Mutations at the interface of a nanobody and a DUF427 domain-containing protein

A tryptophan set just after a glycine in a loop is the most distinctive residue of this site on the target, a DUF427 domain-containing protein. The site also includes strand residues, other aromatic rings and a loop glutamate. The binder is a nanobody (VHH).

Target sequence: MPKAIWNGAVLAESDKCEIVENNYYFPPDAIKREFFKDSSTHTTCGWKGVASYYSVEVDGQVNKDAAWYYPTPKDAAKNIAGYIAFWKGVKVEA

Starting nanobody: QVQLQESGGGLVQAGGSLRLSCAASGNISSIYNMGWYRQAPGKERELVAGIANDGQTFYADSVKGRFTISRDNAKNTVYLQMNSLKPEDTAVYYCAVERRVIPGGPETEVYWGQGTQVTVSS

The predicted pose of the binder on its target:
């Protein structure tokens, strides 16, 4: 079962991930929200649209913008609307 | 940094076929996604078909079953085979390639071709 792990914590775990461009996209109900903080960062992917971000906080350590999601994706990414992917040293174990 | 050379557009009768090609050159080592967009007069540019490095494809609903995207990684070239063309497919078609801004992240930088006109007469 895919897991996202950072700084010793399991941030998300699900067998219902979508895999897009070699990124595991976790369902929104699969994340442990106590580790996630809202972010005002937005970036654009031409294919998928505008990404929103969360920062991740574990044991007082902050990994800024370590997770992204598409709340209103373009048609090419509609299957991952609201799903969360990770980078910046967050490990995803299949 | 990336130069794109499109070819294959033109005038065709409804029901006909065209094959577009686009060759990428320059700083191509980290191109991630390649694709085709189109823009008809008075409309927004829309993604028509895309293909990723891993071969995953996307097609707009309006072209599914009629258009096929492929890429030749040795030539850094993407192709769009357009069959059963309709007057509604009339547009300028733009080759586009995407590079990741930061490795592992979602943000991309998009490079555009000059566009090639496709006109489908009824």
């Amino acid at each position: 079962m895919p897991k996202a792990i950072w700084n010793g914590a399991v941030l998300a775990e699900s067998d219902k991930c979508e895999i897009v461009e070699n990124n595991y996209y976790f369902p929104p109900d699969a994340i442990k929200r106590e580790f996630f903080k809202d972010s005002s960062t937005h970036t654009t992917c031409g294919w998928k649209g505008v990404a929103s971000y969360y920062s991740v906080e574990v044991d007082g350590q902050v990994n800024k913008d370590a997770a992204w999601y598409y709340p209103t994706p373009k048609d090419a990414a509609k299957n991952i609307a609201g799903y969360i992917a990770f980078w910046k040293g967050v490990k995803v174990e299949a | 940094q990336v130069q794109l050379q499109e070819s294959g557009g033109g005038l065709v009768q409804a029901g006909g076929s065209l094959r577009l090609s686009c060759a990428a050159s320059g700083n191509i080592s980290s191109i991630y996604n390649m694709g085709w967009y189109r823009q008809a007069p008075g409309k927004e540019r829309e993604l028509v078909a895309g293909i990723a490095n891993d071969g995953q494809t996307f097609y707009a609903d309006s072209v599914k079953g009629r258009f096929t995207i492929s890429r030749d990684n040795a030539k850094n070239t993407v192709y769009l085979q357009m069959n059963s063309l309709k007057p509604e497919d009339t547009a300028v078609y733009y080759c586009a390639v995407e590079r990741r801004v930061i490795p592992g992240g979602p943000e991309t930088e998009v490079y555009w071709g000059q566009g090639t006109q496709v006109t489908v007469s009824s």

All structures and binding changes here are computed predictions, not measurements. Numbering is sequential along each chain and follows no antibody scheme.

At the start, target W47 touches binder N33 in CDR1, L47 in the framework, F58 in CDR2 and E98 in CDR3. CDR1 also meets target E21, while CDR3 runs along target T43 to G46 and reaches Y53, W68 and W87. Each mutant is made from and compared with the incumbent, the best design so far.

With E107→G in CDR3, the binder's predicted hold on the target loosens sharply. The glutamate rests against target T43, whereas the glycine mutant cannot be placed reliably. Lost packing and a more flexible loop are both plausible causes.

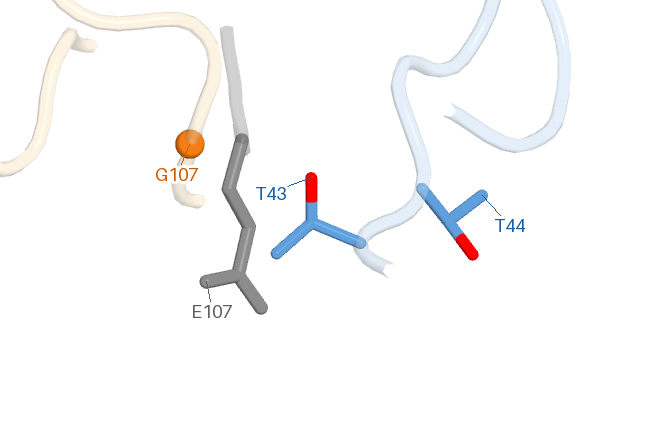
E107→G near target T43 and T44, with the old side chain gray, the new residue orange and the target's residues blue. Each close-up shows one of several predicted models, with close polar atoms joined by dashes; the text follows the consensus of the predictions, so the two can differ.

For binding to the target, D54→L + T108→N is predicted to be very harmful. In the incumbent, CDR2 residue D54 only grazes target E21 and N22, while CDR3 residue T108 pairs backbones with target T44, touches C45 and hydrogen-bonds to the G46 backbone. The mutant has no dependable bound structure. Position 108 has more to lose, but neither mutation is isolated.

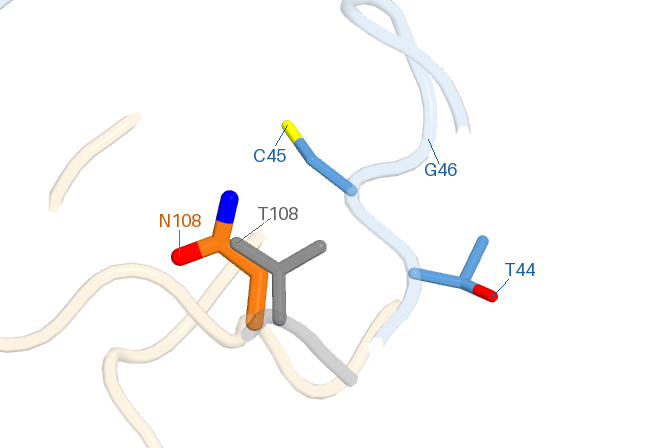
T108→N beside target T44, C45 and G46.

In silico, the affinity of the N33→V mutant improves over the incumbent. This CDR1 position gives up a hydrogen bond to target E21 and stays against W47, whose ring may prefer a nonpolar neighbor. Binder Y32 gains a hydrogen bond to E21, and binder Q56 gains one to its backbone. Binder F58 leaves target D75, and binder D61 comes close to that like charge. V33 is carried forward.

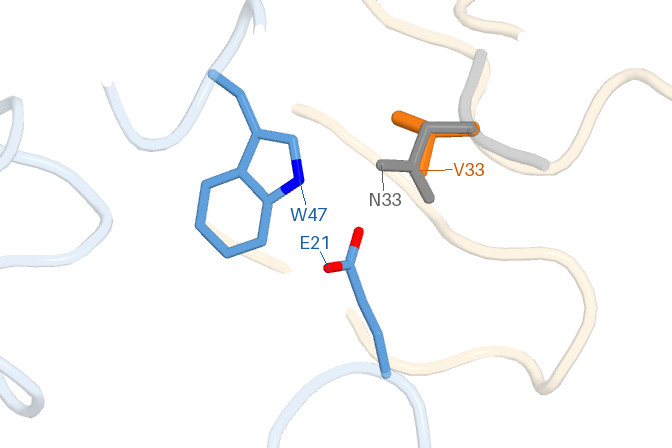
N33→V with target E21 and W47.

The G105→L + P106→N mutant is expected to bind far more loosely than the incumbent. In CDR3, G105 skims target W87 and P106 lies against target Y53 and W68; once both change, no reliable placement emerges. Proline suits aromatic surfaces and glycine permits tight turns, so either loss could be responsible.

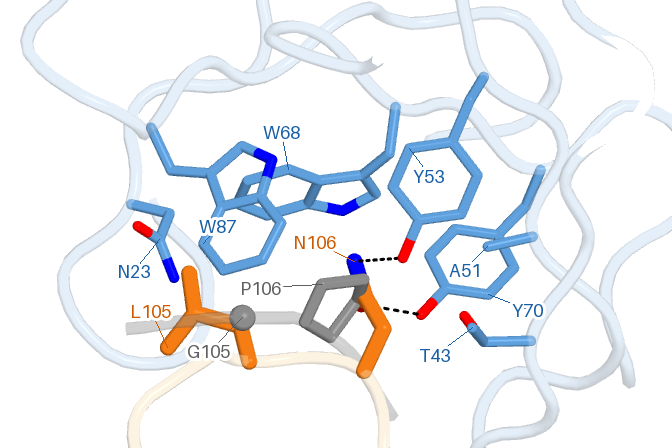
G105→L + P106→N among target residues including Y53, W68 and W87.

With D54→Y, the modelled hold on the target is essentially unchanged. The larger CDR2 side chain turns a glancing contact with target N22 into packing, which apparently adds little. The incumbent stays.

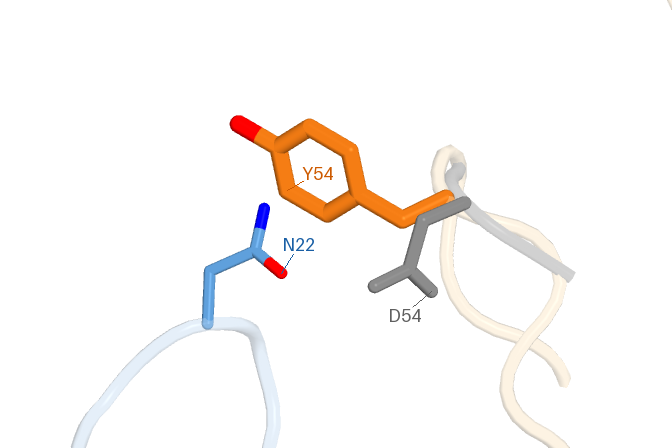
D54→Y next to target N22.

For predicted binding, Y32→N in CDR1 is beneficial. Tyrosine both leans on target E21 and hydrogen-bonds to it, while asparagine keeps only the hydrogen bond. A compact amide may suit this charged partner better than a bulky ring, although the contacts alone do not explain the gain. N32 joins V33 in the incumbent.

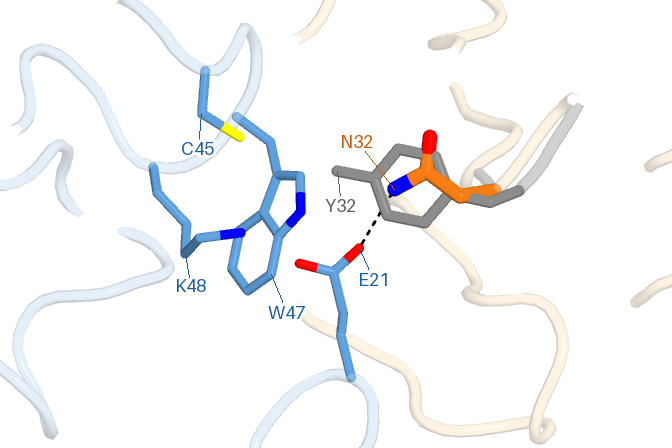
Y32→N with target E21, C45, W47 and K48.

The computed affinity of the N32→Y + E98→D mutant declines steeply relative to the incumbent. The restored tyrosine lies against target E21 and bonds to its backbone. In CDR3, E98 touches target G46 and W47 and hydrogen-bonds to the backbone of each, whereas the shorter aspartate retains only the bond to G46. Undoing a favorable mutation and shortening this reach probably both contribute.

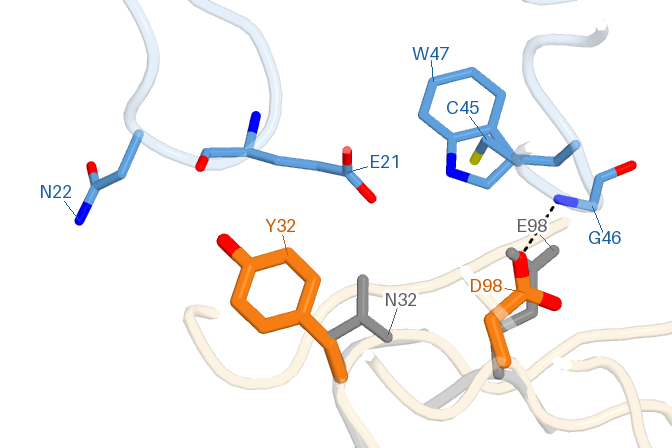
N32→Y + E98→D with target E21, N22, C45, G46 and W47.

The I102→R mutant is predicted to be on par with the incumbent and is not kept. Either side chain at this CDR3 position rests on target W87, suggesting that arginine's long stem or flat end can stand in for isoleucine.

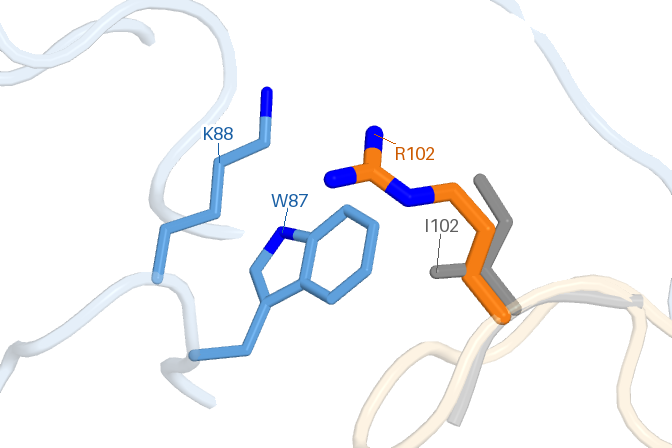
I102→R near target W87 and K88.

With E98→D alone, the predicted hold loosens. Aspartate makes only marginal contact with target C45, G46 and W47, and the hydrogen bonds to that backbone disappear. Binder L47 also parts from target W47, and the backbone of binder D61 loses a hydrogen bond to target D75. Since the charge is conserved, side-chain length appears to matter.

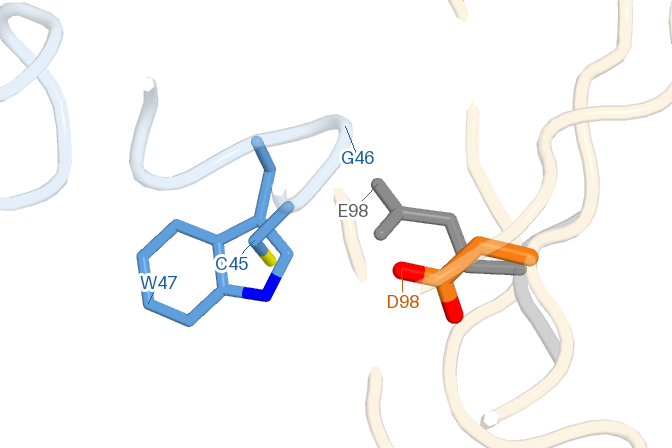
E98→D facing target C45, G46 and W47.

For modelled binding, F58→M + P106→Y is severely harmful. In the incumbent, F58 of CDR2 sits against target W47 and A76, and P106 of CDR3 against target Y53 and W68. The mutant's position is too uncertain to assign contacts. Losing a flat ring at 58 or crowding the aromatic patch at 106 could each account for this.

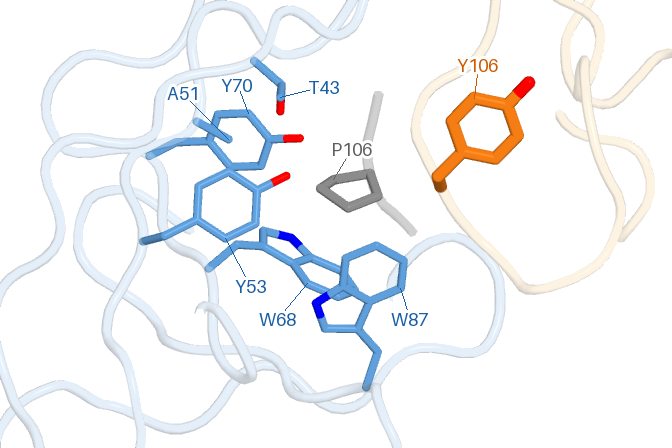
P106→Y, with the mutant laid onto the earlier design's pose, near target Y53, W68, Y70 and W87.

In silico, the affinity of the G105→S mutant roughly matches that of the incumbent, which is retained. Serine makes fuller contact with target W87 than glycine does, so this part of CDR3 seems to have room for a small side chain without profiting from it.

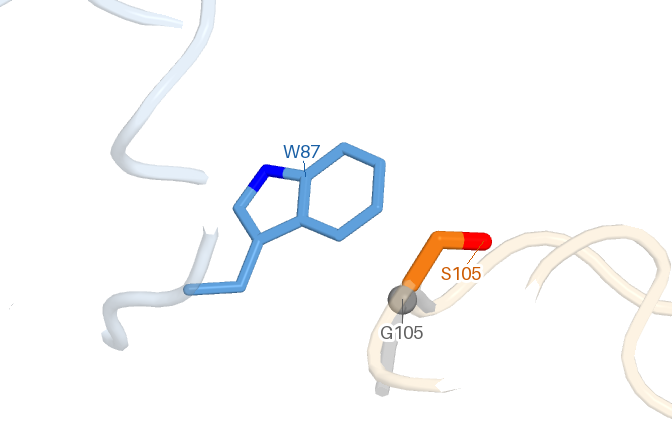
G105→S beside target W87.

The P106→W + T108→Y mutant is expected to bind much more weakly than the incumbent. It yields no trustworthy complex in which to look for the former packing on target Y53 and W68 or the hydrogen bonds to target T44 and G46. Large rings may not fit where CDR3 lies so close to the target, though their separate effects are unknown.

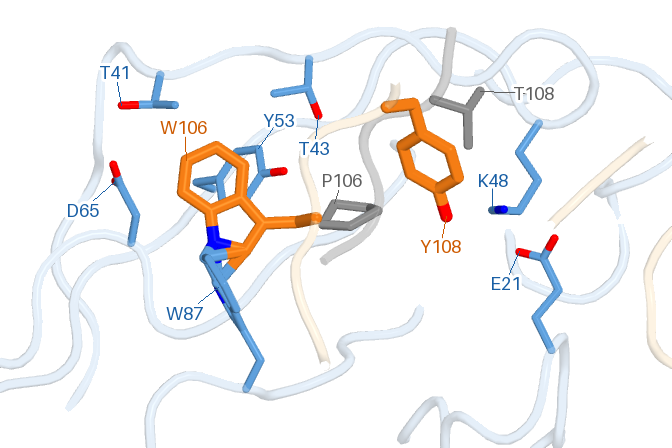
P106→W + T108→Y among target residues including T43, K48, Y53 and W87.

With R100→P in CDR3, the computed hold is about the same, and the incumbent stands. Arginine forms a salt bridge with target E21, while proline makes no lasting contact. The bridge may be worth little, or a stiffer loop may offset its loss.

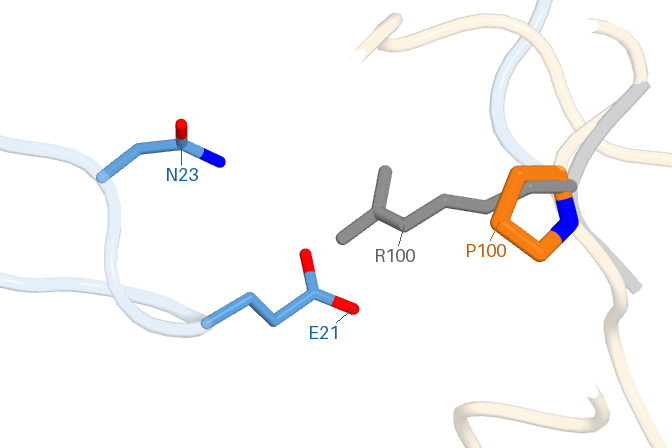
R100→P near target E21 and N23.

For binding to the target, I102→H is predicted to be inconsequential, and it is not adopted. Histidine lies against target W87 as isoleucine and arginine do, suggesting that this contact tolerates varied chemistry.

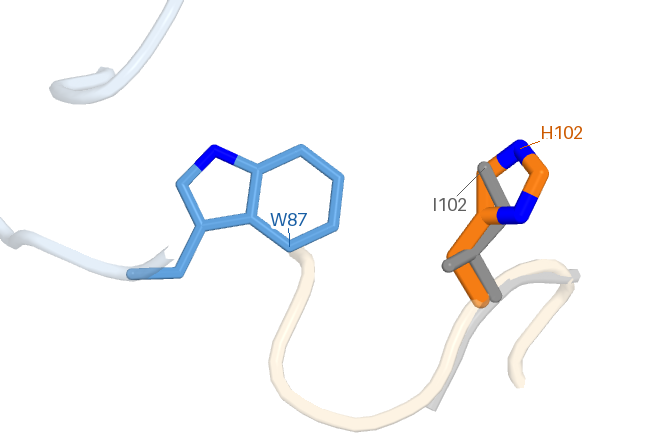
I102→H next to target W87.

The modelled affinity of the E98→L mutant declines relative to the incumbent. Leucine preserves the packing against target G46 and W47, but its side chain cannot hydrogen-bond to their backbone. The salt bridge from binder R100 to target E21 is also lost. Filling the space at 98 therefore seems insufficient.

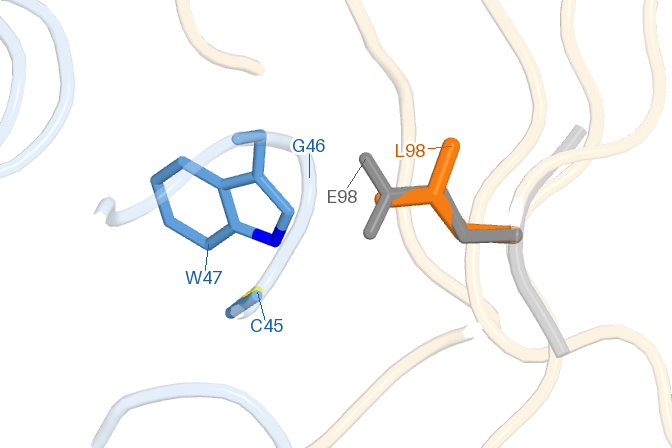
E98→L with target C45, G46 and W47.

The D54→P + I102→R mutant is predicted to bind more tightly than the incumbent. P54 settles against target N22, and R102 maintains the contact with target W87. Binder A52 now packs against target E21, and binder Q56 trades a hydrogen bond to the backbone of target I19 for packing on V20. Binder L47 loses its contact with target W47, and binder D61 its backbone hydrogen bond to target D75. Because I102→R alone is neutral, the gain probably comes from the proline or from the pairing. Tyrosine at 54 also reaches N22 without benefit, so proline may act by shaping CDR2. Both mutations are carried forward.

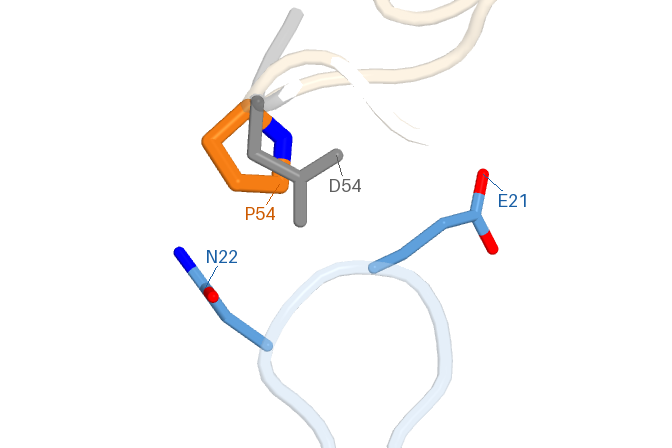
D54→P beside target E21 and N22.

With E98→L on this new incumbent, the predicted hold loosens. Packing against target G46 and W47 again survives without the hydrogen bonds. Binder P54 leaves target N22, and binder R102 approaches the like-charged target K88. A salt bridge from binder D61 to target K78 and a restored bond from binder Q56 to the backbone of target I19 evidently do not compensate.

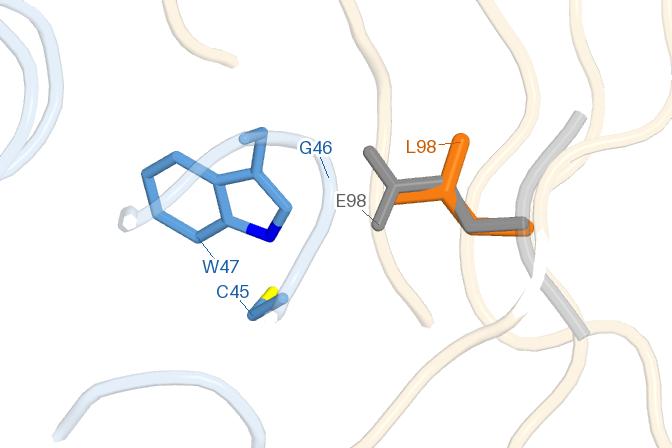
E98→L facing target C45, G46 and W47.

For computed binding, A52→M in CDR2 is harmful. Methionine keeps the contact with target E21 and extends to W47, but binder P54 loses target N22, and binder Q56 loses both target V20 and its bond to the E21 backbone. The longer side chain may wedge the rest of CDR2 away.

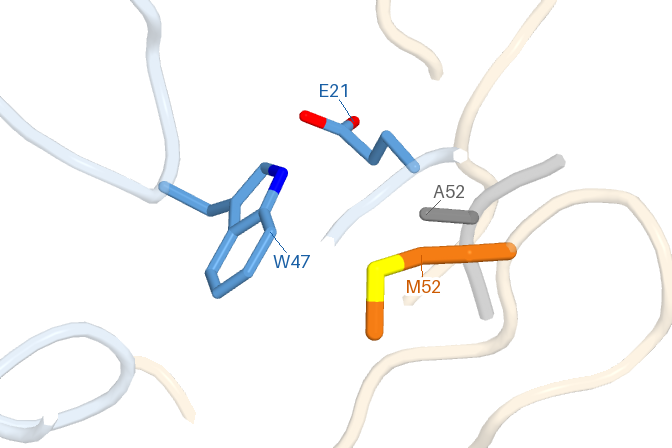
A52→M with target E21 and W47.

In silico, the affinity of the R102→H + E107→G mutant falls far below that of the incumbent. Histidine still rests on target W87, whereas glycine gives up the packing on target T43 and only brushes T43 and T44. E107→G is the likelier cause, since in earlier backgrounds it is very damaging alone and histidine at 102 is tolerated.

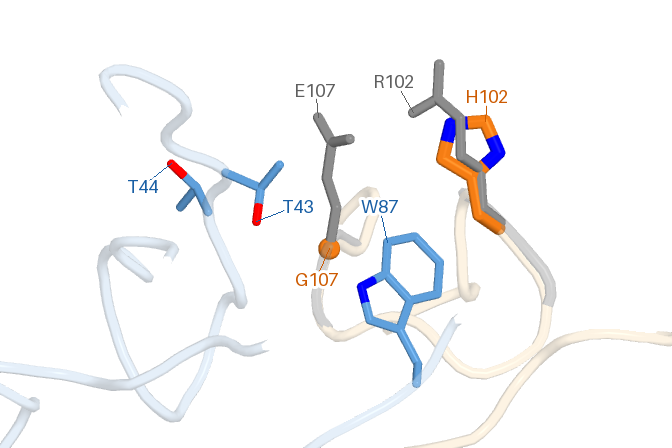
R102→H + E107→G with target T43, T44 and W87.

The best design overall carries Y32→N + N33→V + D54→P + I102→R. It is predicted to bind far better than the starting nanobody, and its interface is modelled with confidence.

Final nanobody: QVQLQESGGGLVQAGGSLRLSCAASGNISSINVMGWYRQAPGKERELVAGIANPGQTFYADSVKGRFTISRDNAKNTVYLQMNSLKPEDTAVYYCAVERRVRPGGPETEVYWGQGTQVTVSS

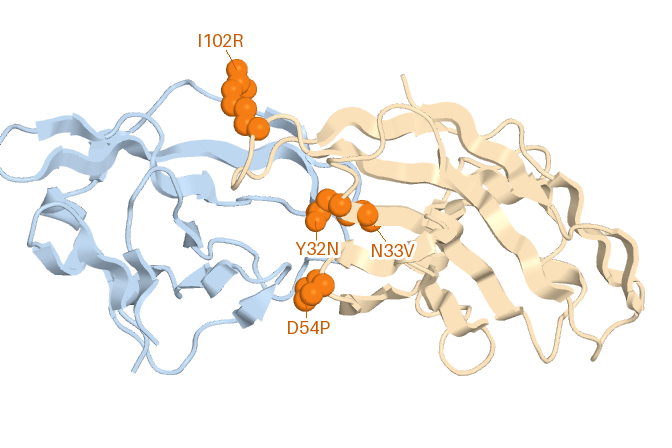
The whole final complex, with the target pale blue, the binder pale orange and the side chains that differ from the start as orange spheres.

The predictions favor a binder that grips the target's backbone from T44 to W47 with CDR3. Binder position 98 is best served by glutamate, which has both the reach and the hydrogen-bond acceptors for target G46 and W47. Binder E107 is worth keeping against target T43. So are the compact P106 against target Y53 and W68, T108 along target T44 to G46, and the aromatic F58 against target W47, although the evidence for these comes only from paired mutations.

In CDR1 and CDR2, the predictions favor modest side chains: a polar asparagine at 32 for target E21, a nonpolar valine at 33 for target W47, alanine at 52, and probably proline at 54 beside target N22. Binder position 102 accepts isoleucine, arginine or histidine against target W87, and proline at 100 or serine at 105 makes little difference. They disfavor a shorter or nonpolar residue at 98, glycine at 107, added bulk at 52, and large rings placed together at 106 and 108.